Target: DUF2513 domain-containing protein from Ignavibacteriota

Target sequence: MKRDYDLIRFILIDVEADVDEWSDAVNQQAKAEYDVINGHVELLVDHGELKYPTDNKGQYDVLIDGTWIPSLCKLTMEGHDLLGNIRNPSIFKKIKQKVENIGGQVSLEIFKTVAAETFKSAVGIS

Starting binder: SEKEEERAILEKELAYYSEEFSQVMKKYKAAKRAGASEDVIDSYARELIALNKIKFDIRRKLRALQ

Here is the predicted structure of the unmutated complex.
């Protein structure tokens, strides 16, 4: 799956807001394609930015059509840290420019590293 | 204009079904918390899925107007 870091940012904002359904920002970014939204949520859960409840069989408690419910997602500490680094639109634009200069499709780990360094630089932390 | 009027109608429909989704979601979560039967929980889950399909179609129409 191709990673959409704009979509990741909107998903994290929605989870922080504890919404019951994905916002217009998430839906517009994903063109209302459920597989795109669901795939990015699964990536964030598997990578550890989000936590999601499991059923009595140890599987994620998604709806029977595979839908993830945003209000059942919780930000982990890693999720909060990532969102803190990318929330500001001006800083996020700089992060995206740096990622594009690397080749455009970087792992989430590399993206988080670029985000942390760009945020520190933007706020004057040495 | 006719495009703005169609958009307004679709936005009203989306708001209506989003409110229904919210109400069913509350019932779904309450049923899970209360340990209701699987039949009751599955019934609410099917309502959520049906509402998502309706909202998906409305969002597609709205996107086509942009």
């Amino acid at each position: 799956m191709k990673r959409d870091y704009d979509l990741i940012r909107f998903i994290l904002i929605d989870v922080e807001a504890d919404v019951d359904e994905w916002s217009d920002a998430v839906n517009q970014q994903a063109k209302a394609e459920y597989d795109v939204i669901n795939g990015h949520v699964e990536l964030l859960v598997d990578h550890g930015e989000l936590k999601y409840p499991t059923d009595n069989k140890g599987q994620y408690d998604v709806l029977i059509d595979g839908t993830w419910i945003p209000s059942l997602c919780k930000l982990t500490m890693e999720g909060h840290d990532l969102l803190g680094n990318i929330r500001n639109p001006s800083i996020f634009k700089k992060i995206k420019q740096k990622v594009e200069n690397i080749g455009g499709q970087v792992s989430l780990e590399i993206f988080k590293t670029v985000a942390a360094e760009t945020f520190k630089s933007a706020v004057g932390i040495s | 204009s006719e495009k703005e009027e169609e958009r307004a109608i679709l936005e009203k429909e989306l708001a209506y079904y989003s409110e229904e989704f919210s109400q069913v979601m509350k019932k779904y979560k309450a049923a899970k918390r209360a340990g209701a039967s699987e039949d009751v929980i599955d019934s609410y889950a099917r309502e959520l899925i049906a509402l998502n399909k309706i909202k998906f179609d409305i969002r597609r129409k709205l996107r086509a107007l942009q």

All structures here are computed, and every gain, loss or tie in binding is a prediction rather than a measurement.

## Mutant 1: N52L, R60K, R63L

In the starting binder's second helix, N52 grazed target Y34 and T67, R60 had no lasting contact, and R63 lay against target K31, hydrogen-bonding to its backbone. The mutant was predicted to bind better and became the reference, carrying all three mutations forward.

K60 packed on target A32 and formed a salt bridge with E33. Binder L63 still lay against K31, L52 made only light contact, and R59 switched its salt bridge from target E21 to D24. The added charge pair may have helped, but no mutation was tested alone.

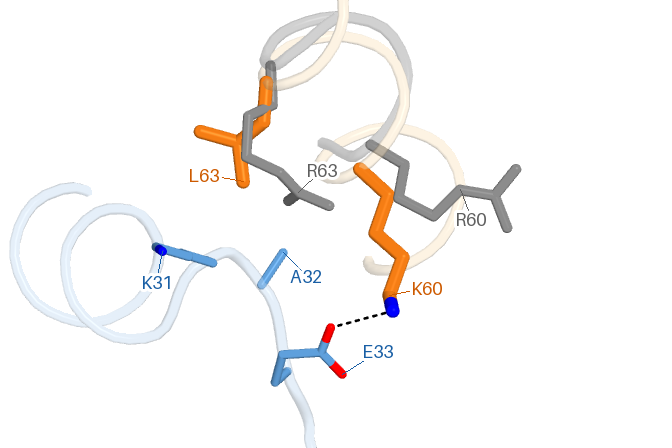
R63L and R60K near target K31, A32 and E33, with old side chains gray, new ones orange and target residues blue. Throughout, dashed lines are the polar contacts of just the one model drawn; the text follows the consensus of the predictions, so the two can differ.

## Mutant 2: K55A

Binder K55, in helix 2, formed a salt bridge with target E21. With alanine there, the design was predicted to bind worse. A55 hardly reached E21, and new contacts from binder S18 and F21 apparently could not replace the charge pair.

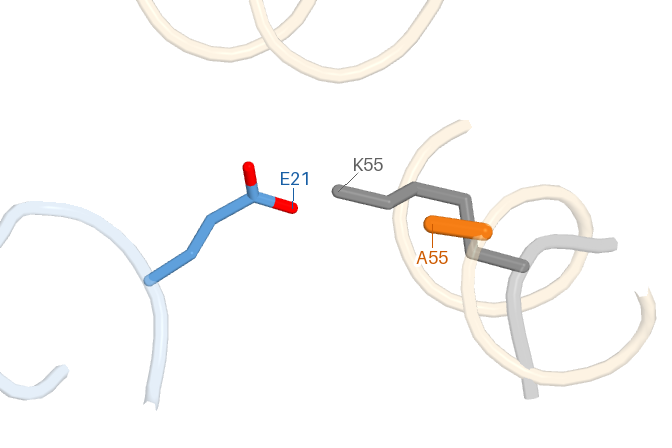
K55A beside target E21.

## Mutant 3: Y28Q, R46A, K55D

Binder Y28, in helix 1, packed on target L63 and I69, while R46 lay against target I64 and K55 paired with E21. Predicted binding was far worse, and no reliable pose emerged. Removing two packing side chains and placing an acid near E21 could each have contributed.

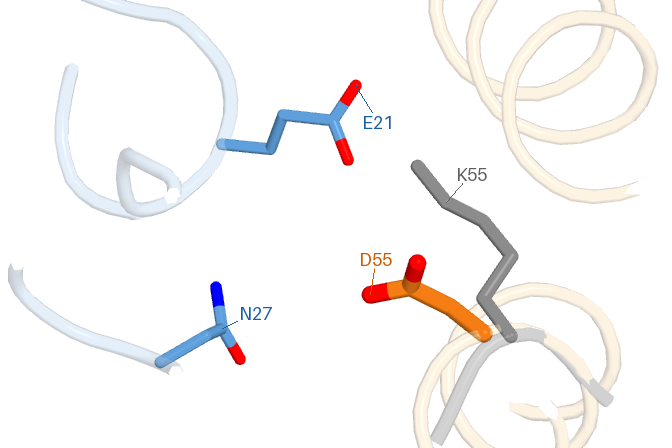
K55D laid onto the reference pose, with target E21 and N27.

## Mutant 4: K60P

Binder K60 touched target A32 and paired with E33. The proline mutant was predicted to bind worse. P60 kept the A32 contact but lost the salt bridge, and proline, which lacks a backbone NH, may also have strained the helix.

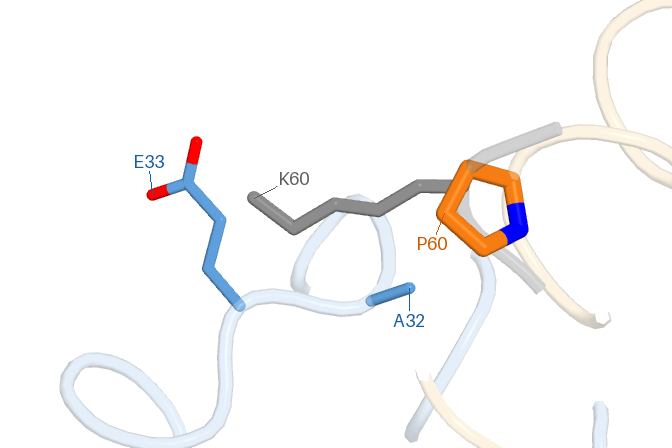
K60P near target A32 and E33.

## Mutant 5: K32H

In helix 1, binder K32 made a salt bridge with target D61. Histidine gave worse predicted binding. Shorter and mostly uncharged, it only brushed D61, suggesting that this site needed lysine's reach or charge.

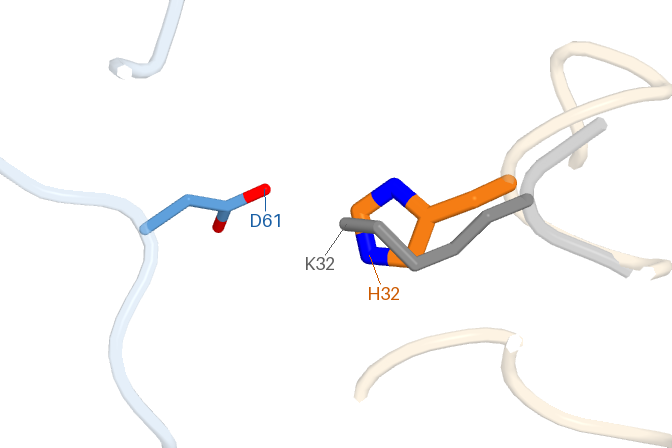
K32H beside target D61.

## Mutant 6: K26A, D57N, R59K

Binder K26 and D57 had no persistent target contacts; R59 paired with target D24 and packed on N27. This combination was predicted to bind far worse.

A26 and N57 stayed off the target. K59 paired with target E21 and D24 and hydrogen-bonded to the W22 backbone, but no longer packed on N27. Binder F56, K60 and L63 lost contacts with target I37, E33 and K31, respectively. Loosening along helix 2 may have outweighed the lysine's new bonds.

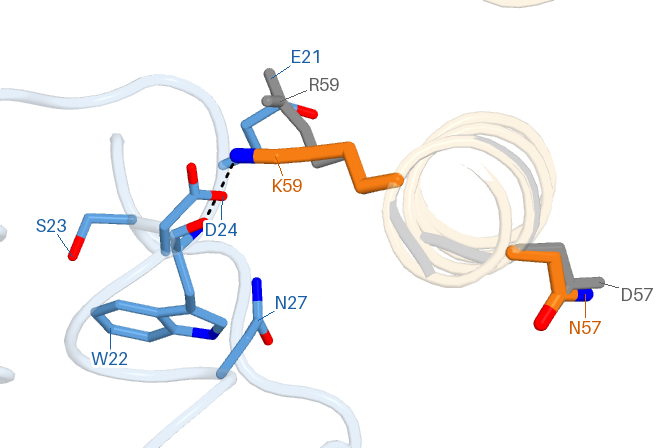
R59K and D57N near target E21, W22, D24 and N27, with the reference binder laid onto the mutant's pose.

## Mutant 7: K32Y

Tyrosine replaced the binder lysine that paired with target D61. The mutant was predicted to bind worse. Y32 packed on D61 and hydrogen-bonded to it, while binder K29 lost target S71 and L48 lost target L63. As with histidine, a ring seemed a poor substitute for a positive charge.

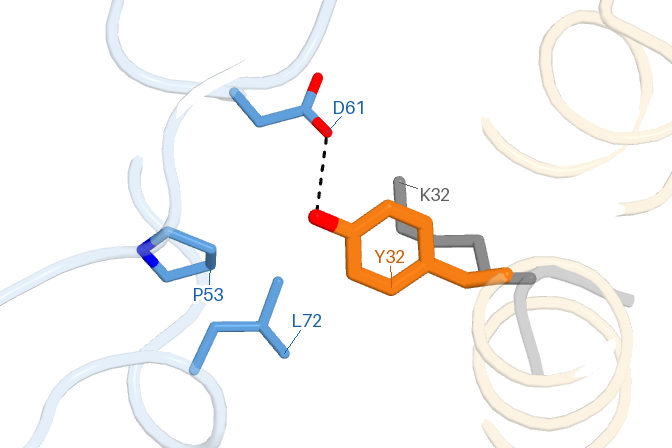
K32Y among target P53, D61 and L72.

## Mutant 8: F21W, Y28A, K29Q

In helix 1, binder F21 packed on target E21, Y28 rested on target L63 and I69, and K29 paired with D20 and hydrogen-bonded to S71. The triple mutant was predicted to bind far worse. Its placement was too uncertain to assign contacts, though losing both the Y28 ring and the K29 charge plausibly weakened this helix's hold.

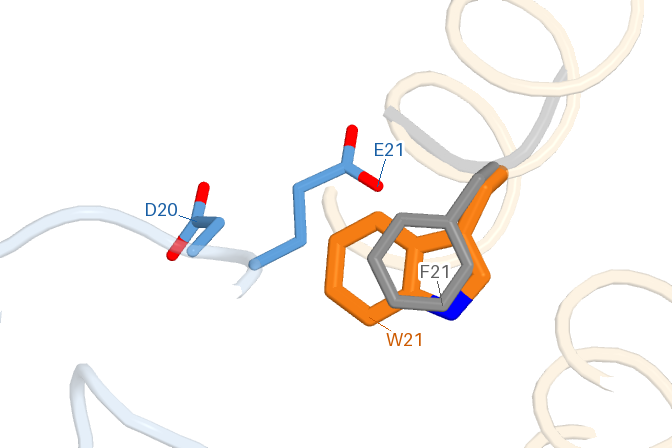
F21W laid onto the reference pose, with target D20 and E21.

## Mutant 9: S18G, K29R, L48N

Binder S18 skimmed target E21, K29 engaged D20 and S71, and L48 packed on target L63. Binding was predicted to be far worse, with no dependable pose. Glycine can destabilize a helix and asparagine suits a nonpolar patch poorly, but their effects could not be separated from that of K29R.

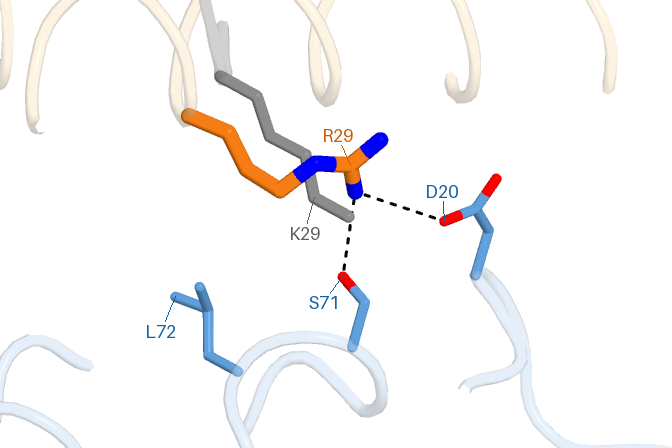
K29R near target D20, S71 and L72.

## Mutant 10: F56Y

Binder F56, in helix 2, packed against target A32, Y34 and I37. The tyrosine mutant was predicted to bind better and became the reference.

Y56 kept those contacts and also packed on and hydrogen-bonded to target N27. Binder L52 settled against Y34, and R59 returned from D24 to E21. The hydroxyl probably helped by finding a polar partner at the edge of a nonpolar patch without sacrificing the ring's packing.

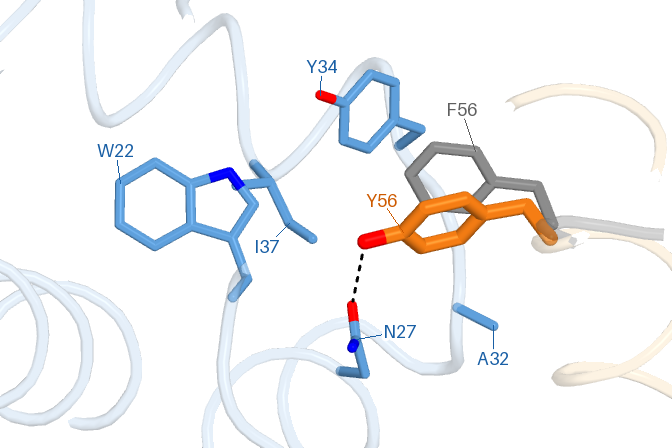
F56Y among target W22, N27, A32, Y34 and I37.

## Mutant 11: I49L

Binder I49 sat against target loop residues L63, I64 and D65. Leucine was predicted to bind about equally well and was not kept. It touched the same residues, although binder L52 slipped off target Y34. The loop appeared to accept either aliphatic shape.

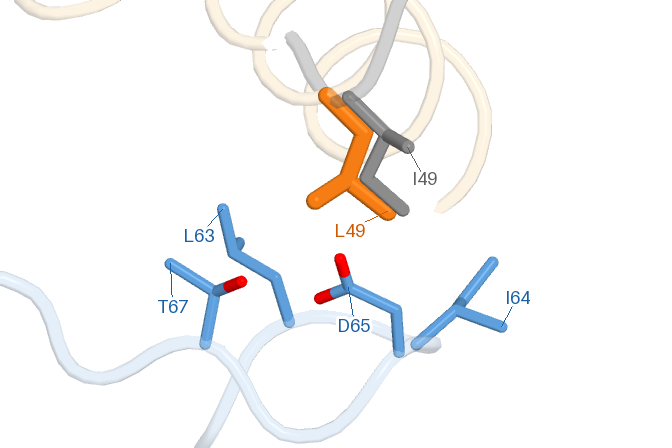
I49L against target L63, I64, D65 and T67.

## Mutant 12: D42N

Binder D42, early in helix 2, only grazed target I64. Predicted binding was essentially unchanged, and the reference stayed. N42 was just as peripheral, so the charge there probably mattered little.

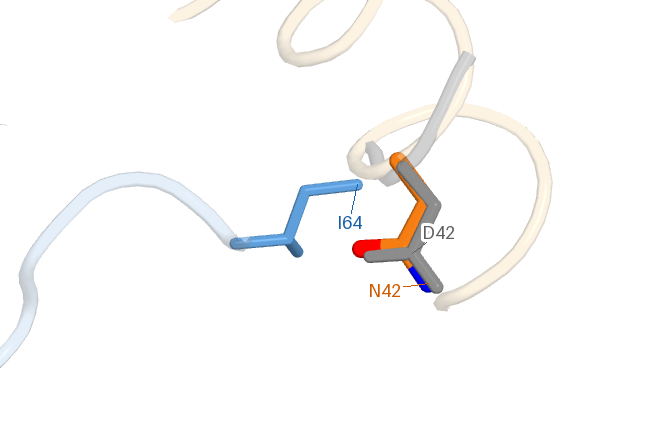
D42N near target I64.

## Mutant 13: K55Y

Tyrosine took the place of binder K55, the partner of target E21. This mutant was predicted to bind far worse. Y55 only brushed target E21, W22 and N27, binder R59 moved from E21 to D24, and L52 lost target Y34. Despite a new hydrogen bond from binder S18, E21 was left without either salt bridge, a likely cause of the drop.

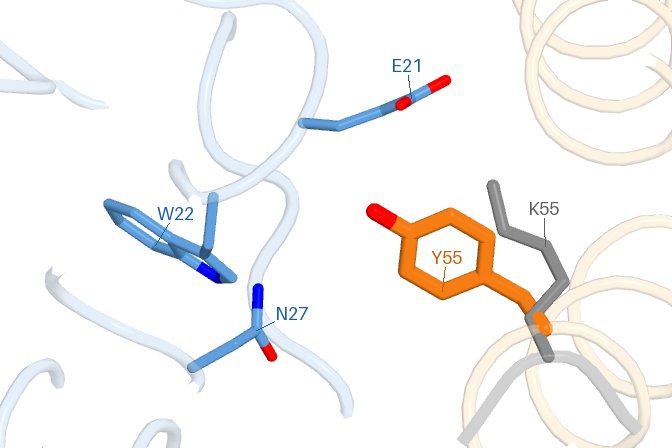
K55Y near target E21, W22 and N27.

## Mutant 14: K55L

The same binder lysine, paired with target E21, was changed to leucine. The result was worse predicted binding. L55 scarcely touched E21, S18 again hydrogen-bonded to it, and R59 gained a salt bridge with target D24. Binder L63 also lost target A32. Small, aromatic and aliphatic replacements had all fallen short, pointing to the missing charge.

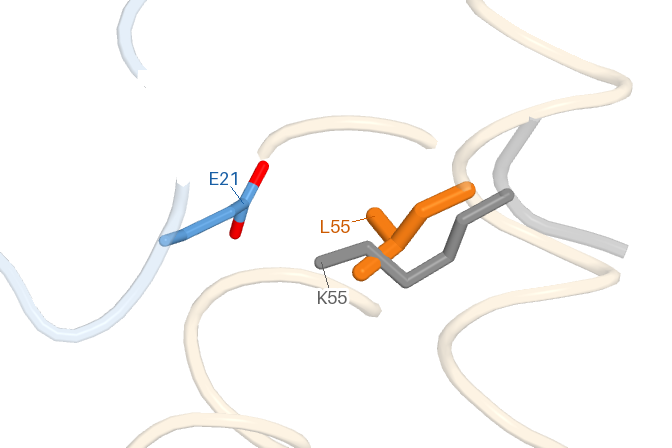
K55L beside target E21.

## Mutant 15: Y28I, L48A, K55E

Binder Y28 and L48 both packed on target L63, and K55 paired with E21. Together the mutations were predicted to bind worse. Neither I28 nor A48 held a target contact, and E55 brought a negative charge close to E21. Binder K29 and L52 also lost their partners. Reduced packing and repulsion probably both played a part.

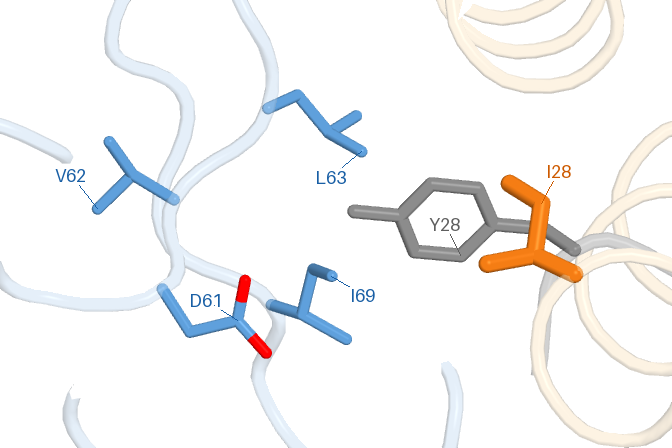
Y28I near target D61, V62, L63 and I69.

## Mutant 16: K32E, L52N, L63K

Binder K32 paired with target D61, L52 packed on Y34, and binder L63 covered target Q28, K31 and A32. The mutant was predicted to bind far worse.

It took a different pose, with E32 paired with target K74 but close to acidic D18, N52 on target I69, and K63 out of steady contact. Reversing the charge that faced D61 and removing two leucines may have made the original arrangement unfavorable.

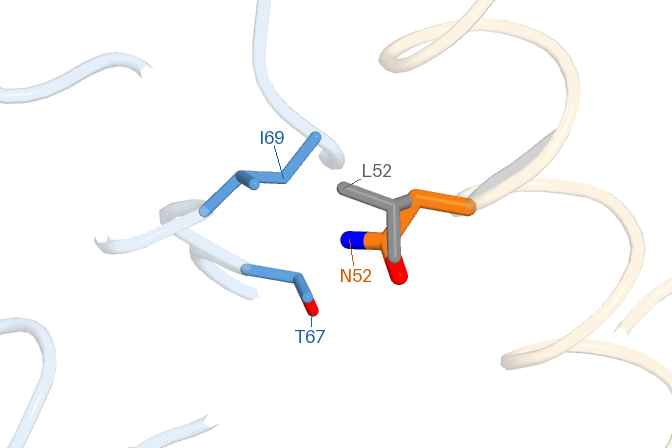
L52N near target T67 and I69, with the reference binder laid onto the mutant's pose.

## Mutant 17: S18E, L48F, L63V

Binder S18 lightly touched target E21, L48 packed on target L63, and the binder's own L63 met target Q28, K31 and A32. These mutations were predicted to make binding worse.

E18 made no lasting contact, F48 packed on target I69 instead, and V63 reached only K31. Binder I49 gained target T67 and K53 paired with D65, but M25, Y28 and K29 lost contacts. The bulkier F48 may have displaced helix 1, while valine covered less surface.

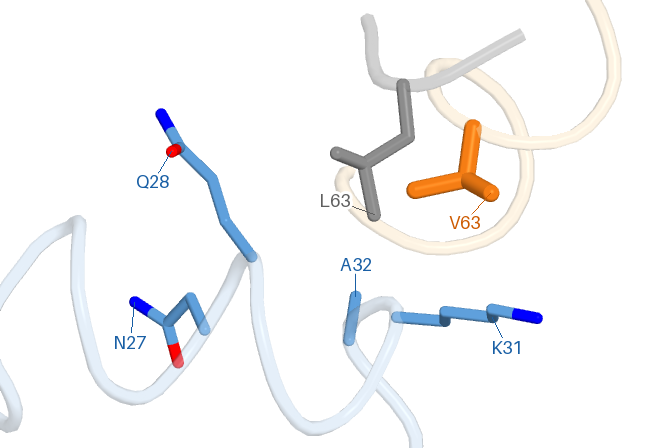
L63V near target N27, Q28, K31 and A32.

## Mutant 18: S18R, M25Y, Y28W

Along helix 1, binder S18 grazed target E21, M25 packed on I69, and Y28 lay on target L63. With all three enlarged, the design was predicted to bind far worse.

R18 paired with E21, Y25 hydrogen-bonded to target S71, and W28 packed on L72. However, positions 25 and 28 left their former partners, binder F21 lost E21, and K29 lost S71. The new contacts seemed to come at the expense of a better fit.

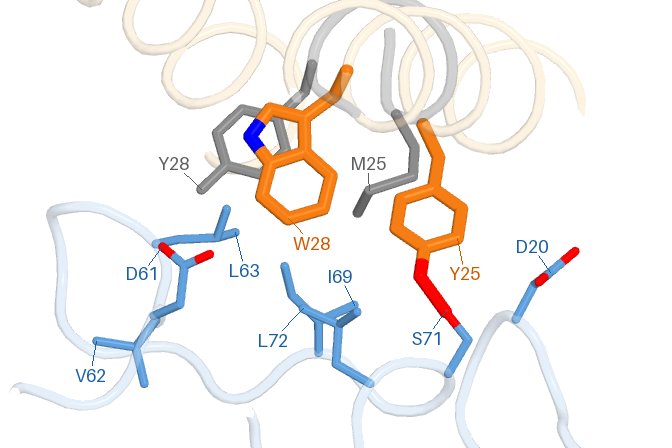
Y28W and M25Y near target D20, L63, I69, S71 and L72.

## Mutant 19: M25F, D42E, L63S

Binder M25 packed on target I69, D42 skimmed I64, and binder L63 lay across target Q28, K31 and A32. Predicted binding was far worse.

F25 packed on target D20 and I69, and E42 on I64, but S63 had no steady partner. Binder Y56 lost target N27, and K29 lost S71. Shrinking the leucine may have loosened helix 2, although the other mutations could share responsibility.

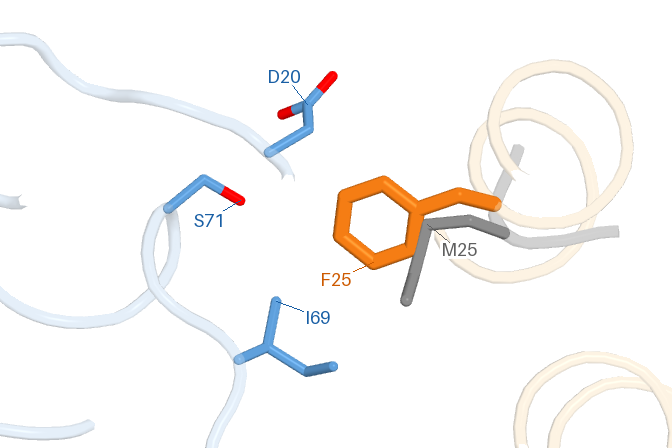
M25F near target D20, I69 and S71.

## What the predictions favor

The best design overall was mutant 10, carrying N52L, F56Y, R60K and R63L. It had a confidently modelled interface and was predicted to bind far better than the starting binder.

Final binder: SEKEEERAILEKELAYYSEEFSQVMKKYKAAKRAGASEDVIDSYARELIALLKIKYDIRKKLLALQ

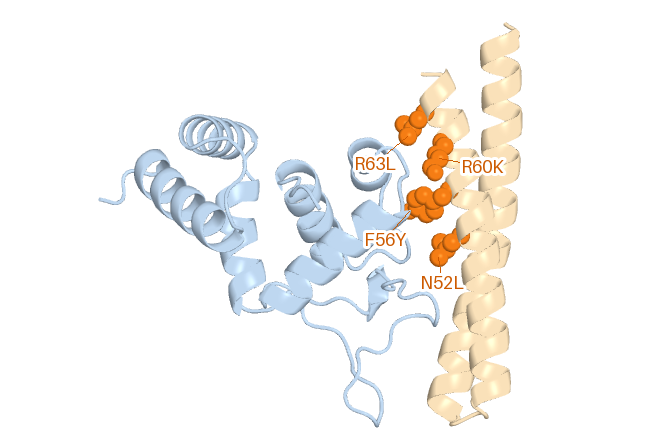
The final complex, with the target pale blue, the binder pale orange and side chains that differ from the start as orange spheres.

The predictions favored long, positive side chains facing the target's acids: binder K55 at E21, K32 at D61 and K60 at E33. Every single mutation at these positions was predicted to bind worse. Binder R59 also paired with E21, but was changed only in combination.

At binder position 56 they favored tyrosine, with its ring on target A32, Y34 and I37 and a hydrogen bond to N27. Binder position 49 accepted isoleucine or leucine against the target's L63–D65 loop, and peripheral position 42 accepted aspartate or asparagine.

Evidence from combined mutations was less direct. It favored keeping binder Y28 and L48 on target L63, M25 on I69, K29 at S71, L52 on Y34, and binder L63 across target Q28, K31 and A32. The changes to avoid, by these predictions, were neutralizing or reversing the paired lysines, putting proline in helix 2, shrinking the packing residues, and adding bulk that traded established contacts for new ones.